Biochemist: The target is a bacterial NADPH-dependent FMN reductase: MEKYTVFATSNREDNKTQIFAQKCSKILEEMKIENSVYYLEQLPNQLSGAKMYDYENSPVSEIVEKYINPVNKLIFVIPEYNGSFPGILKLFIDAVHPRNFKGKKAALIGVSSGRSGNVRGMDHLTAILQYLKVEVYHDKLPFSSIDALLTGDVLTHEKSIQLMTNQMLGFKNF

The starting nanobody, numbered sequentially along its chain, is: QVQLQESGGGLVQAGGSLRLSCAASGNIYRGFERGWYRQAPGKEREFVAAISGRGRPKYADSVKGRFTISRDNAKNTVYLQMNSLKPEDTAVYYCASGNRAYWGQGTQVTVSS

Predicted structure:
Amino acid sequence: MEKYTVFATSNREDNKTQIFAQKCSKILEEMKIENSVYYLEQLPNQLSGAKMYDYENSPVSEIVEKYINPVNKLIFVIPEYNGSFPGILKLFIDAVHPRNFKGKKAALIGVSSGRSGNVRGMDHLTAILQYLKVEVYHDKLPFSSIDALLTGDVLTHEKSIQLMTNQMLGFKNF
Amino acid sequence: QVQLQESGGGLVQAGGSLRLSCAASGNIYRGFERGWYRQAPGKEREFVAAISGRGRPKYADSVKGRFTISRDNAKNTVYLQMNSLKPEDTAVYYCASGNRAYWGQGTQVTVSS
């Protein structure tokens, strides 16, 4: 069975990105797709400039071996920070050798408290991933006004769940 | 996939203590609410305790002052310390994630008189 990795790319406390990432993981599980979730808030508190680019001994080398190297499909759940994706995600990408991304396929899920669904952030990330020779799935899924979609720590809005399910079904065949 | 695993159940005399543990897989976000529920034979599953991501506990009235819920986010684990146990506490105890989307398999607690 093919295995996927879901990246929850927020590093702020009290954010909603984790809710969407965990729902994506649950949907994949219901599709019988083995998956792991990595929460970028778990990155080492400090990425050293010297060690960051020593890929064999970098602070993220174990994360790459567990969450990138063994999988072909990646899912990025991306909150809107200053009109784009979070800076910690770019820092993480820069700490990973380009060879570890090459040939991967990615699906993007944008989340925002406002109206945008982080469509700009998804497009910015697409350009970066395509440079790294990652194939980005065309169905980039924005979620807007996300507080209305949630009950507690859970995405409960039925149409939103169906949209994510449809995205994952299409991505499975991508 | 087993996402939550309880441990620590067993047989204890009335007035005794047990500590239950619930370990969660890395797929379950360590910052979400976790809860304990229990089900006695022939009864509906009932709420026992919950703890928020920031550590704020809630308890059912029947266990207040006797049970303490806590969490260790580094281990992605939640604990239920059960003191002054009564025969009425006999049940299978289940760990659940927030909104009860995930449940553990349960651990038996038996309190003898």

Structural biologist: All structures and binding effects here are model predictions, not experimental findings.

Biochemist: The first round is R30->S + F32->G + G98->I. In the binder's CDR1, R30 hydrogen-bonds to target Q42, and F32 rests against Q18, I19, Q22 and D153. G98, in CDR3, has no stable contact. Is binding tightened or loosened?

Structural biologist: Greatly loosened, the model suggests, and it finds no reliable pose. Stripping two contacting side chains may be responsible, but the three edits cannot be separated. The parent stays.

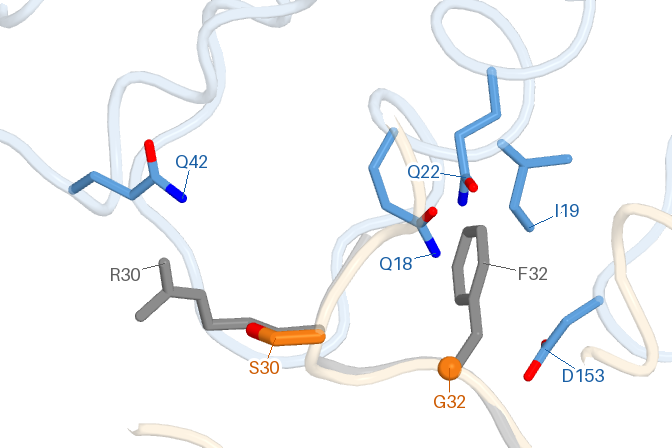
F32->G and R30->S near target Q18, I19, Q22, Q42 and D153, with old side chains gray, new ones orange and target residues blue. Each close-up shows one of several predicted models, with close polar atoms joined by dashes; the text counts only contacts that most of the models share.

Biochemist: A101, in CDR3, only grazes target K26. Does A101->E enhance affinity over the parent?

Structural biologist: Yes, predicted affinity is enhanced. E101 forms a salt bridge with target K23 and a backbone hydrogen bond to K26. Binder Y102 gains contact with Q22, while R30 loses its hydrogen bond to Q42. An acid probably suits this lysine-bearing helix. This becomes the parent.

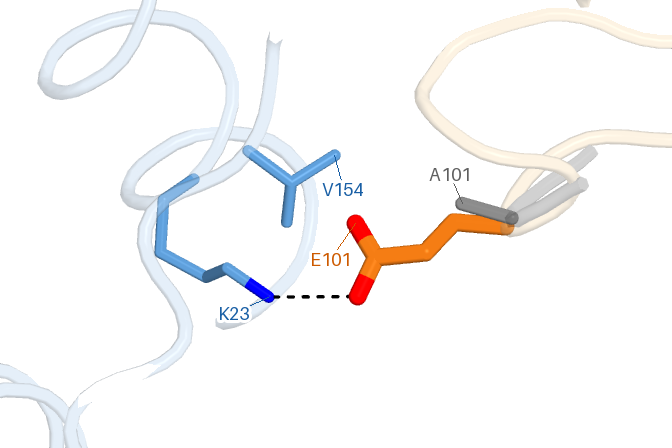
A101->E with target K23 and V154.

Biochemist: Next is F32->K + E33->N + R54->K. F32 now touches target N15 as well, E33's backbone bonds to D153, and R54, in CDR2, has no steady partner. Would the binder hold on more firmly?

Structural biologist: No, far less firmly in the prediction, with no trustworthy pose. Losing the ring's packing could matter, but no single edit can be blamed. We keep the parent.

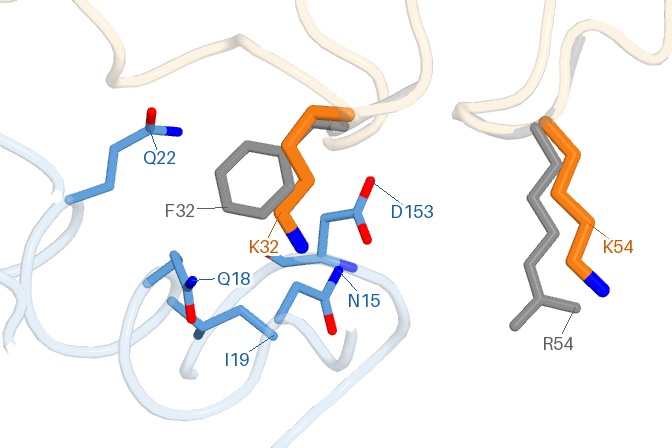
F32->K and R54->K, laid onto the parent's pose, with target N15, Q18, I19, Q22 and D153.

Biochemist: Consider S52->T, at a CDR2 position with no lasting target contact. Does it raise, lower or preserve binding?

Structural biologist: It preserves predicted binding. Threonine makes no steady contact either, which may be why the added methyl matters little, although binder R30 slips away from Q42. The edit is not kept.

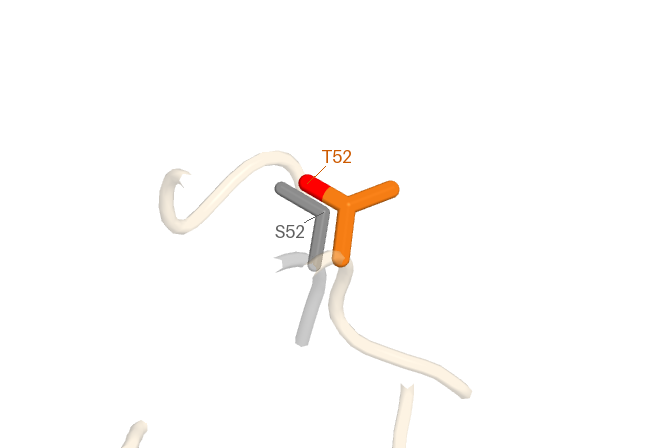
S52->T, with no target residue close enough to be drawn.

Biochemist: With F32->K alone, replacing the ring that lies against target N15, Q18, I19, Q22 and D153, is binding tightened or loosened?

Structural biologist: Sharply loosened, by the look of the prediction, and no convincing pose emerges. In this parent, lysine apparently cannot make up for the ring's packing, so F32 stays.

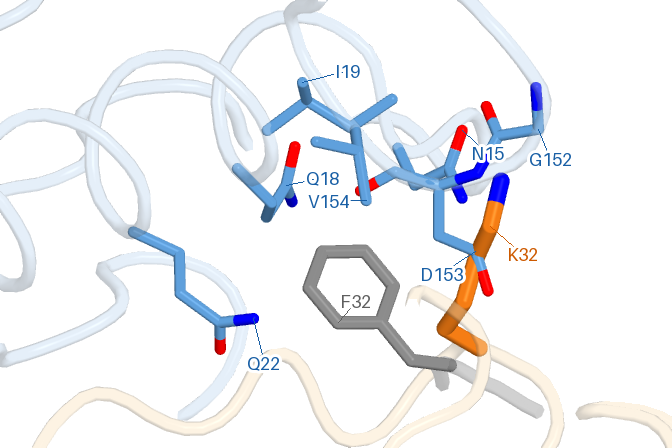
F32->K, laid onto the parent's pose, with target N15, Q18, I19, Q22, G152, D153 and V154.

Biochemist: Y29, in CDR1, sits against target N15, Q18, Y39 and E41. It hydrogen-bonds to E41, and through its backbone to Q22 and Y39. Does Y29->F enhance affinity?

Structural biologist: No, computed affinity is greatly diminished, and the pose becomes uncertain. Phenylalanine lacks only the hydroxyl, so that group's bond to E41 probably helps anchor the loop. The parent is unchanged.

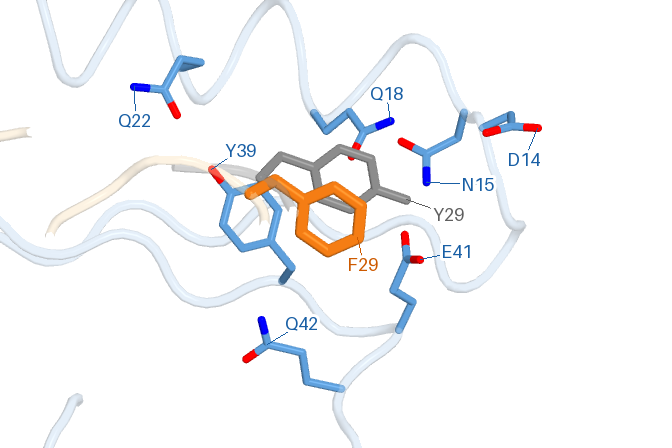
Y29->F with target D14, N15, Q18, Q22, Y39, E41 and Q42.

Biochemist: E101 pairs with target K23 and bonds through its backbone to K26. Would E101->L hold the target more firmly?

Structural biologist: No, far less firmly, the model says. Leucine keeps the backbone bond but cannot form the salt bridge, and the binder's R30 contact with Q42 and E33 bond to D153 disappear too. With alanine also poorer here, charge seems to count for more than bulk. E101 stays.

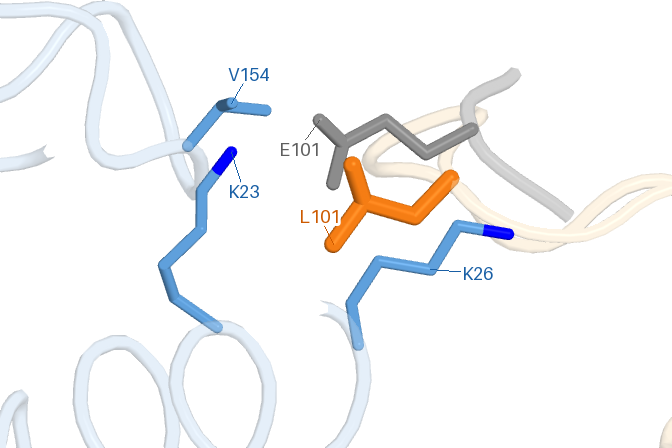
E101->L with target K23, K26 and V154.

Biochemist: Consider E33->N + N99->D + R100->K. E33's backbone bonds to target D153. In CDR3, N99 leans on V154 and R100 has no regular partner. Is binding raised, lowered or preserved?

Structural biologist: Raised, as modelled. N33 keeps the backbone bond, D99 hydrogen-bonds to D153's backbone despite their like charges, and K100 stays free. Binder E101 also settles against K26. Removing the acid at 33 may ease repulsion with D153, but the credit belongs to the set. All three carry forward.

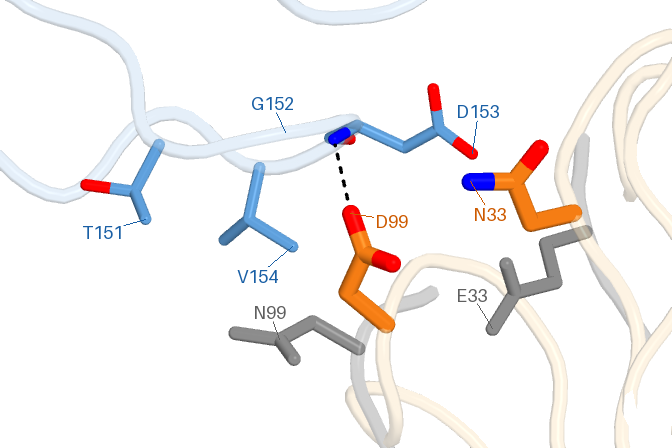
N99->D and E33->N with target T151, G152, D153 and V154.

Biochemist: Now N33->T + D99->N + K100->R. N33 and D99 each hydrogen-bond to target D153, while K100 holds nothing steadily. Tightened or loosened?

Structural biologist: Loosened, according to the prediction. T33 scarcely reaches D153, N99 returns to V154, and R100 remains unengaged. Binder E101 also loses a contact with V154. Giving up both bonds to D153 is a plausible cause, and the parent stands.

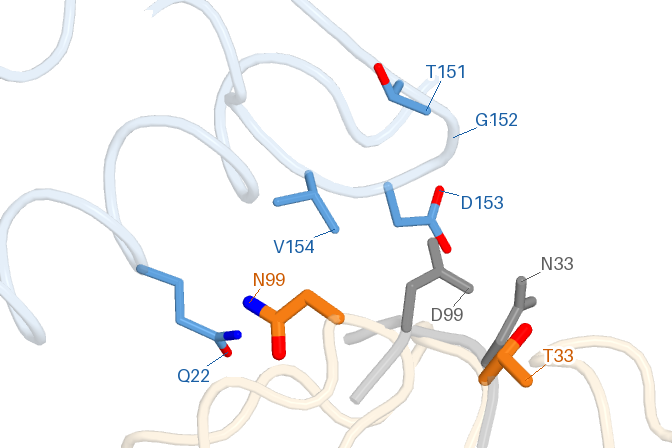
D99->N and N33->T with target Q22, T151, G152, D153 and V154.

Biochemist: Binder G98 just brushes target D153 and V154. Does G98->L enhance affinity?

Structural biologist: No, predicted affinity is diminished. L98 nestles against Q22 and D153, binder D99 gains contact with V154, and Y102 bonds to target E29, while E101 loses its packing against K26. These contacts don't readily explain the drop; perhaps the loop needs glycine's flexibility. G98 stays.

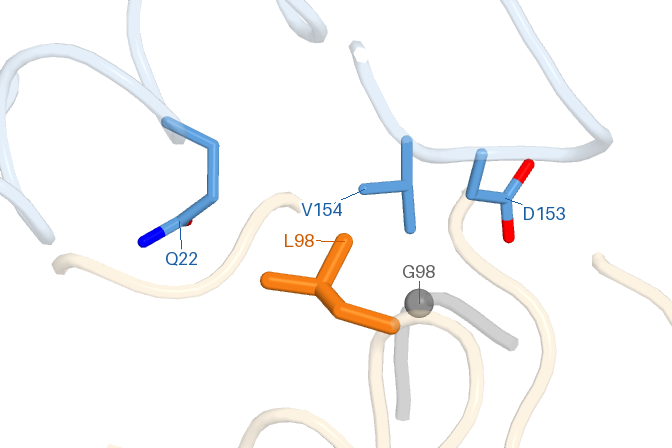
G98->L with target Q22, D153 and V154.

Biochemist: D99 bonds to target D153's backbone, close to its negative charge. Would D99->S give a firmer hold?

Structural biologist: No, a less firm one is predicted. Serine keeps the hydrogen bond and removes the like-charge pairing, so the contacts leave this loss unexplained. We retain D99.

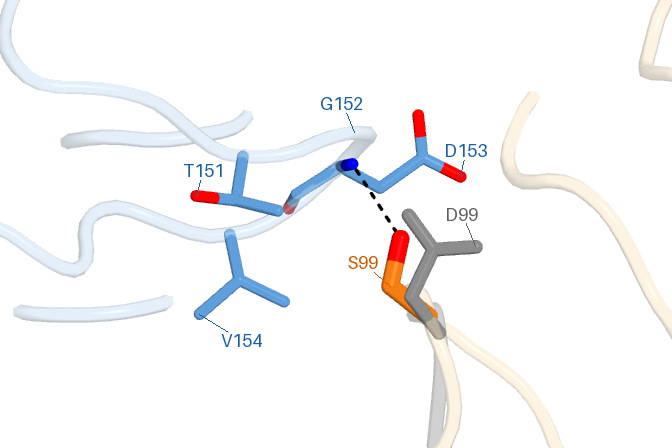
D99->S with target T151, G152, D153 and V154.

Biochemist: Consider F32->L, where the ring lies against target Q18, I19, Q22 and D153. Does it raise, lower or preserve binding?

Structural biologist: It lowers computed binding greatly. Leucine touches only D153, and binder Y102 loses its contact with K26. A smaller nonpolar side chain apparently cannot reach the helix and offers no hydrogen bonds in exchange. The parent stays.

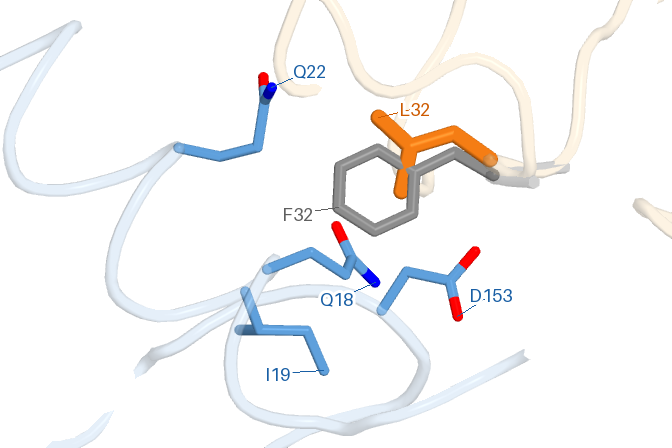
F32->L with target Q18, I19, Q22 and D153.

Biochemist: Now F32->K on the parent carrying N33, D99 and K100, with the ring still against those four target residues. Tightened or loosened?

Structural biologist: Tightened, by the look of the model. K32 hydrogen-bonds to Q18 and to D153's backbone, and lies against D153. Binder N33 adds a bond and packing with D153, and Y29 bonds to D14's backbone. D99 lets go of D153, and E101 loses packing against K26.

The same edit fares very badly on the earlier parent, so its neighbors probably decide whether lysine can trade packing for hydrogen bonds. N33 alone may not suffice, since it accompanies lysine in the third round. This is the new parent.

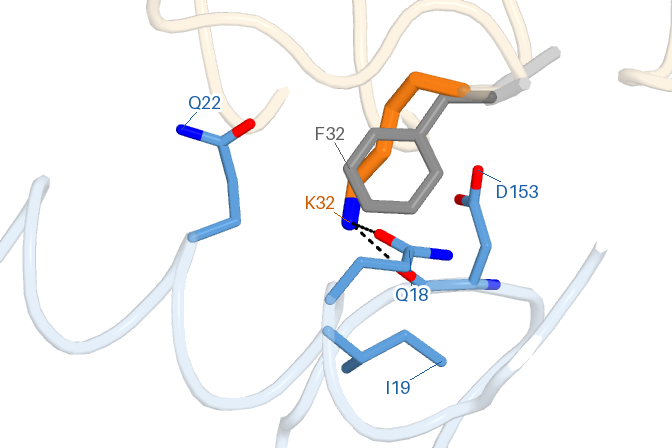
F32->K with target Q18, I19, Q22 and D153.

Biochemist: Binder R54 now forms a salt bridge with target D14. Does R54->K enhance affinity?

Structural biologist: No, predicted affinity is comparable. Lysine makes the same bridge, so either positive side chain seems to serve. R54 stays.

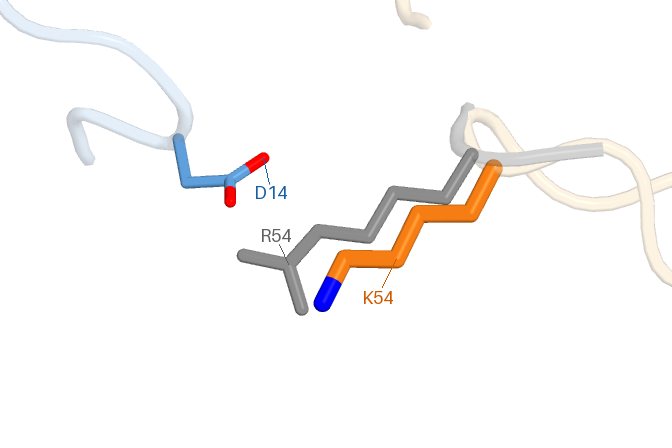
R54->K with target D14.

Biochemist: Take Y29->W + D99->H + Y102->R. Y29 bonds to target D14, Q22, Y39 and E41 and lies against Q18. D99 hardly meets D153 and V154. Y102 bonds to Q22 and rests on Q22 and K26. Would the binder hold more firmly?

Structural biologist: No, far less firmly in the model, with no dependable pose. Tryptophan lacks tyrosine's hydroxyl, and arginine could be repelled by K26, though neither effect is isolated. The parent stays.

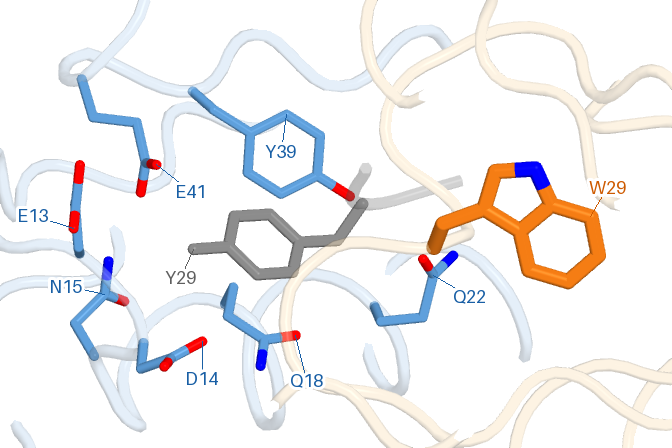
Y29->W, laid onto the parent's pose, with target E13, D14, N15, Q18, Q22, Y39 and E41.

Biochemist: Which design is best overall?

Structural biologist: The one carrying F32->K + E33->N + N99->D + R100->K + A101->E. It is predicted to bind far better than the start, with a confidently modelled interface: QVQLQESGGGLVQAGGSLRLSCAASGNIYRGKNRGWYRQAPGKEREFVAAISGRGRPKYADSVKGRFTISRDNAKNTVYLQMNSLKPEDTAVYYCASGDKEYWGQGTQVTVSS

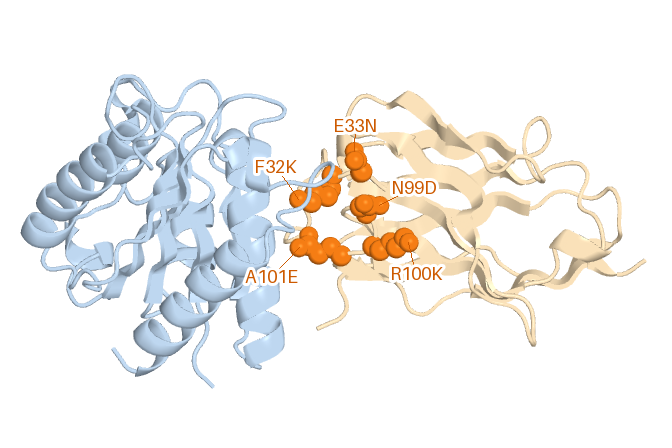
The whole final complex, with the target pale blue, the binder pale orange and side chains that differ from the start as orange spheres.

Biochemist: What does this target want from a binder?

Structural biologist: The predictions favor a largely polar grip led by CDR1. Binder N27, never varied, hydrogen-bonds along the target strand at N35, V37 and Y39. Position 29 wants tyrosine, with its hydroxyl available to E41. K32 and N33 engage Q18 and D153, but lysine is favored only alongside the edits at 33, 99 and 100; on the earlier parent, phenylalanine does much better.

In CDR3, the predictions favor an acid at 101 facing K23, and retain Y102 against Q22 and K26. Aspartate beats serine at 99 for unclear reasons. In CDR2, arginine or lysine at 54 can pair with D14.

They argue against phenylalanine at 29, leucine at 32, 98 or 101, and assuming that an edit behaves the same once its neighbors change.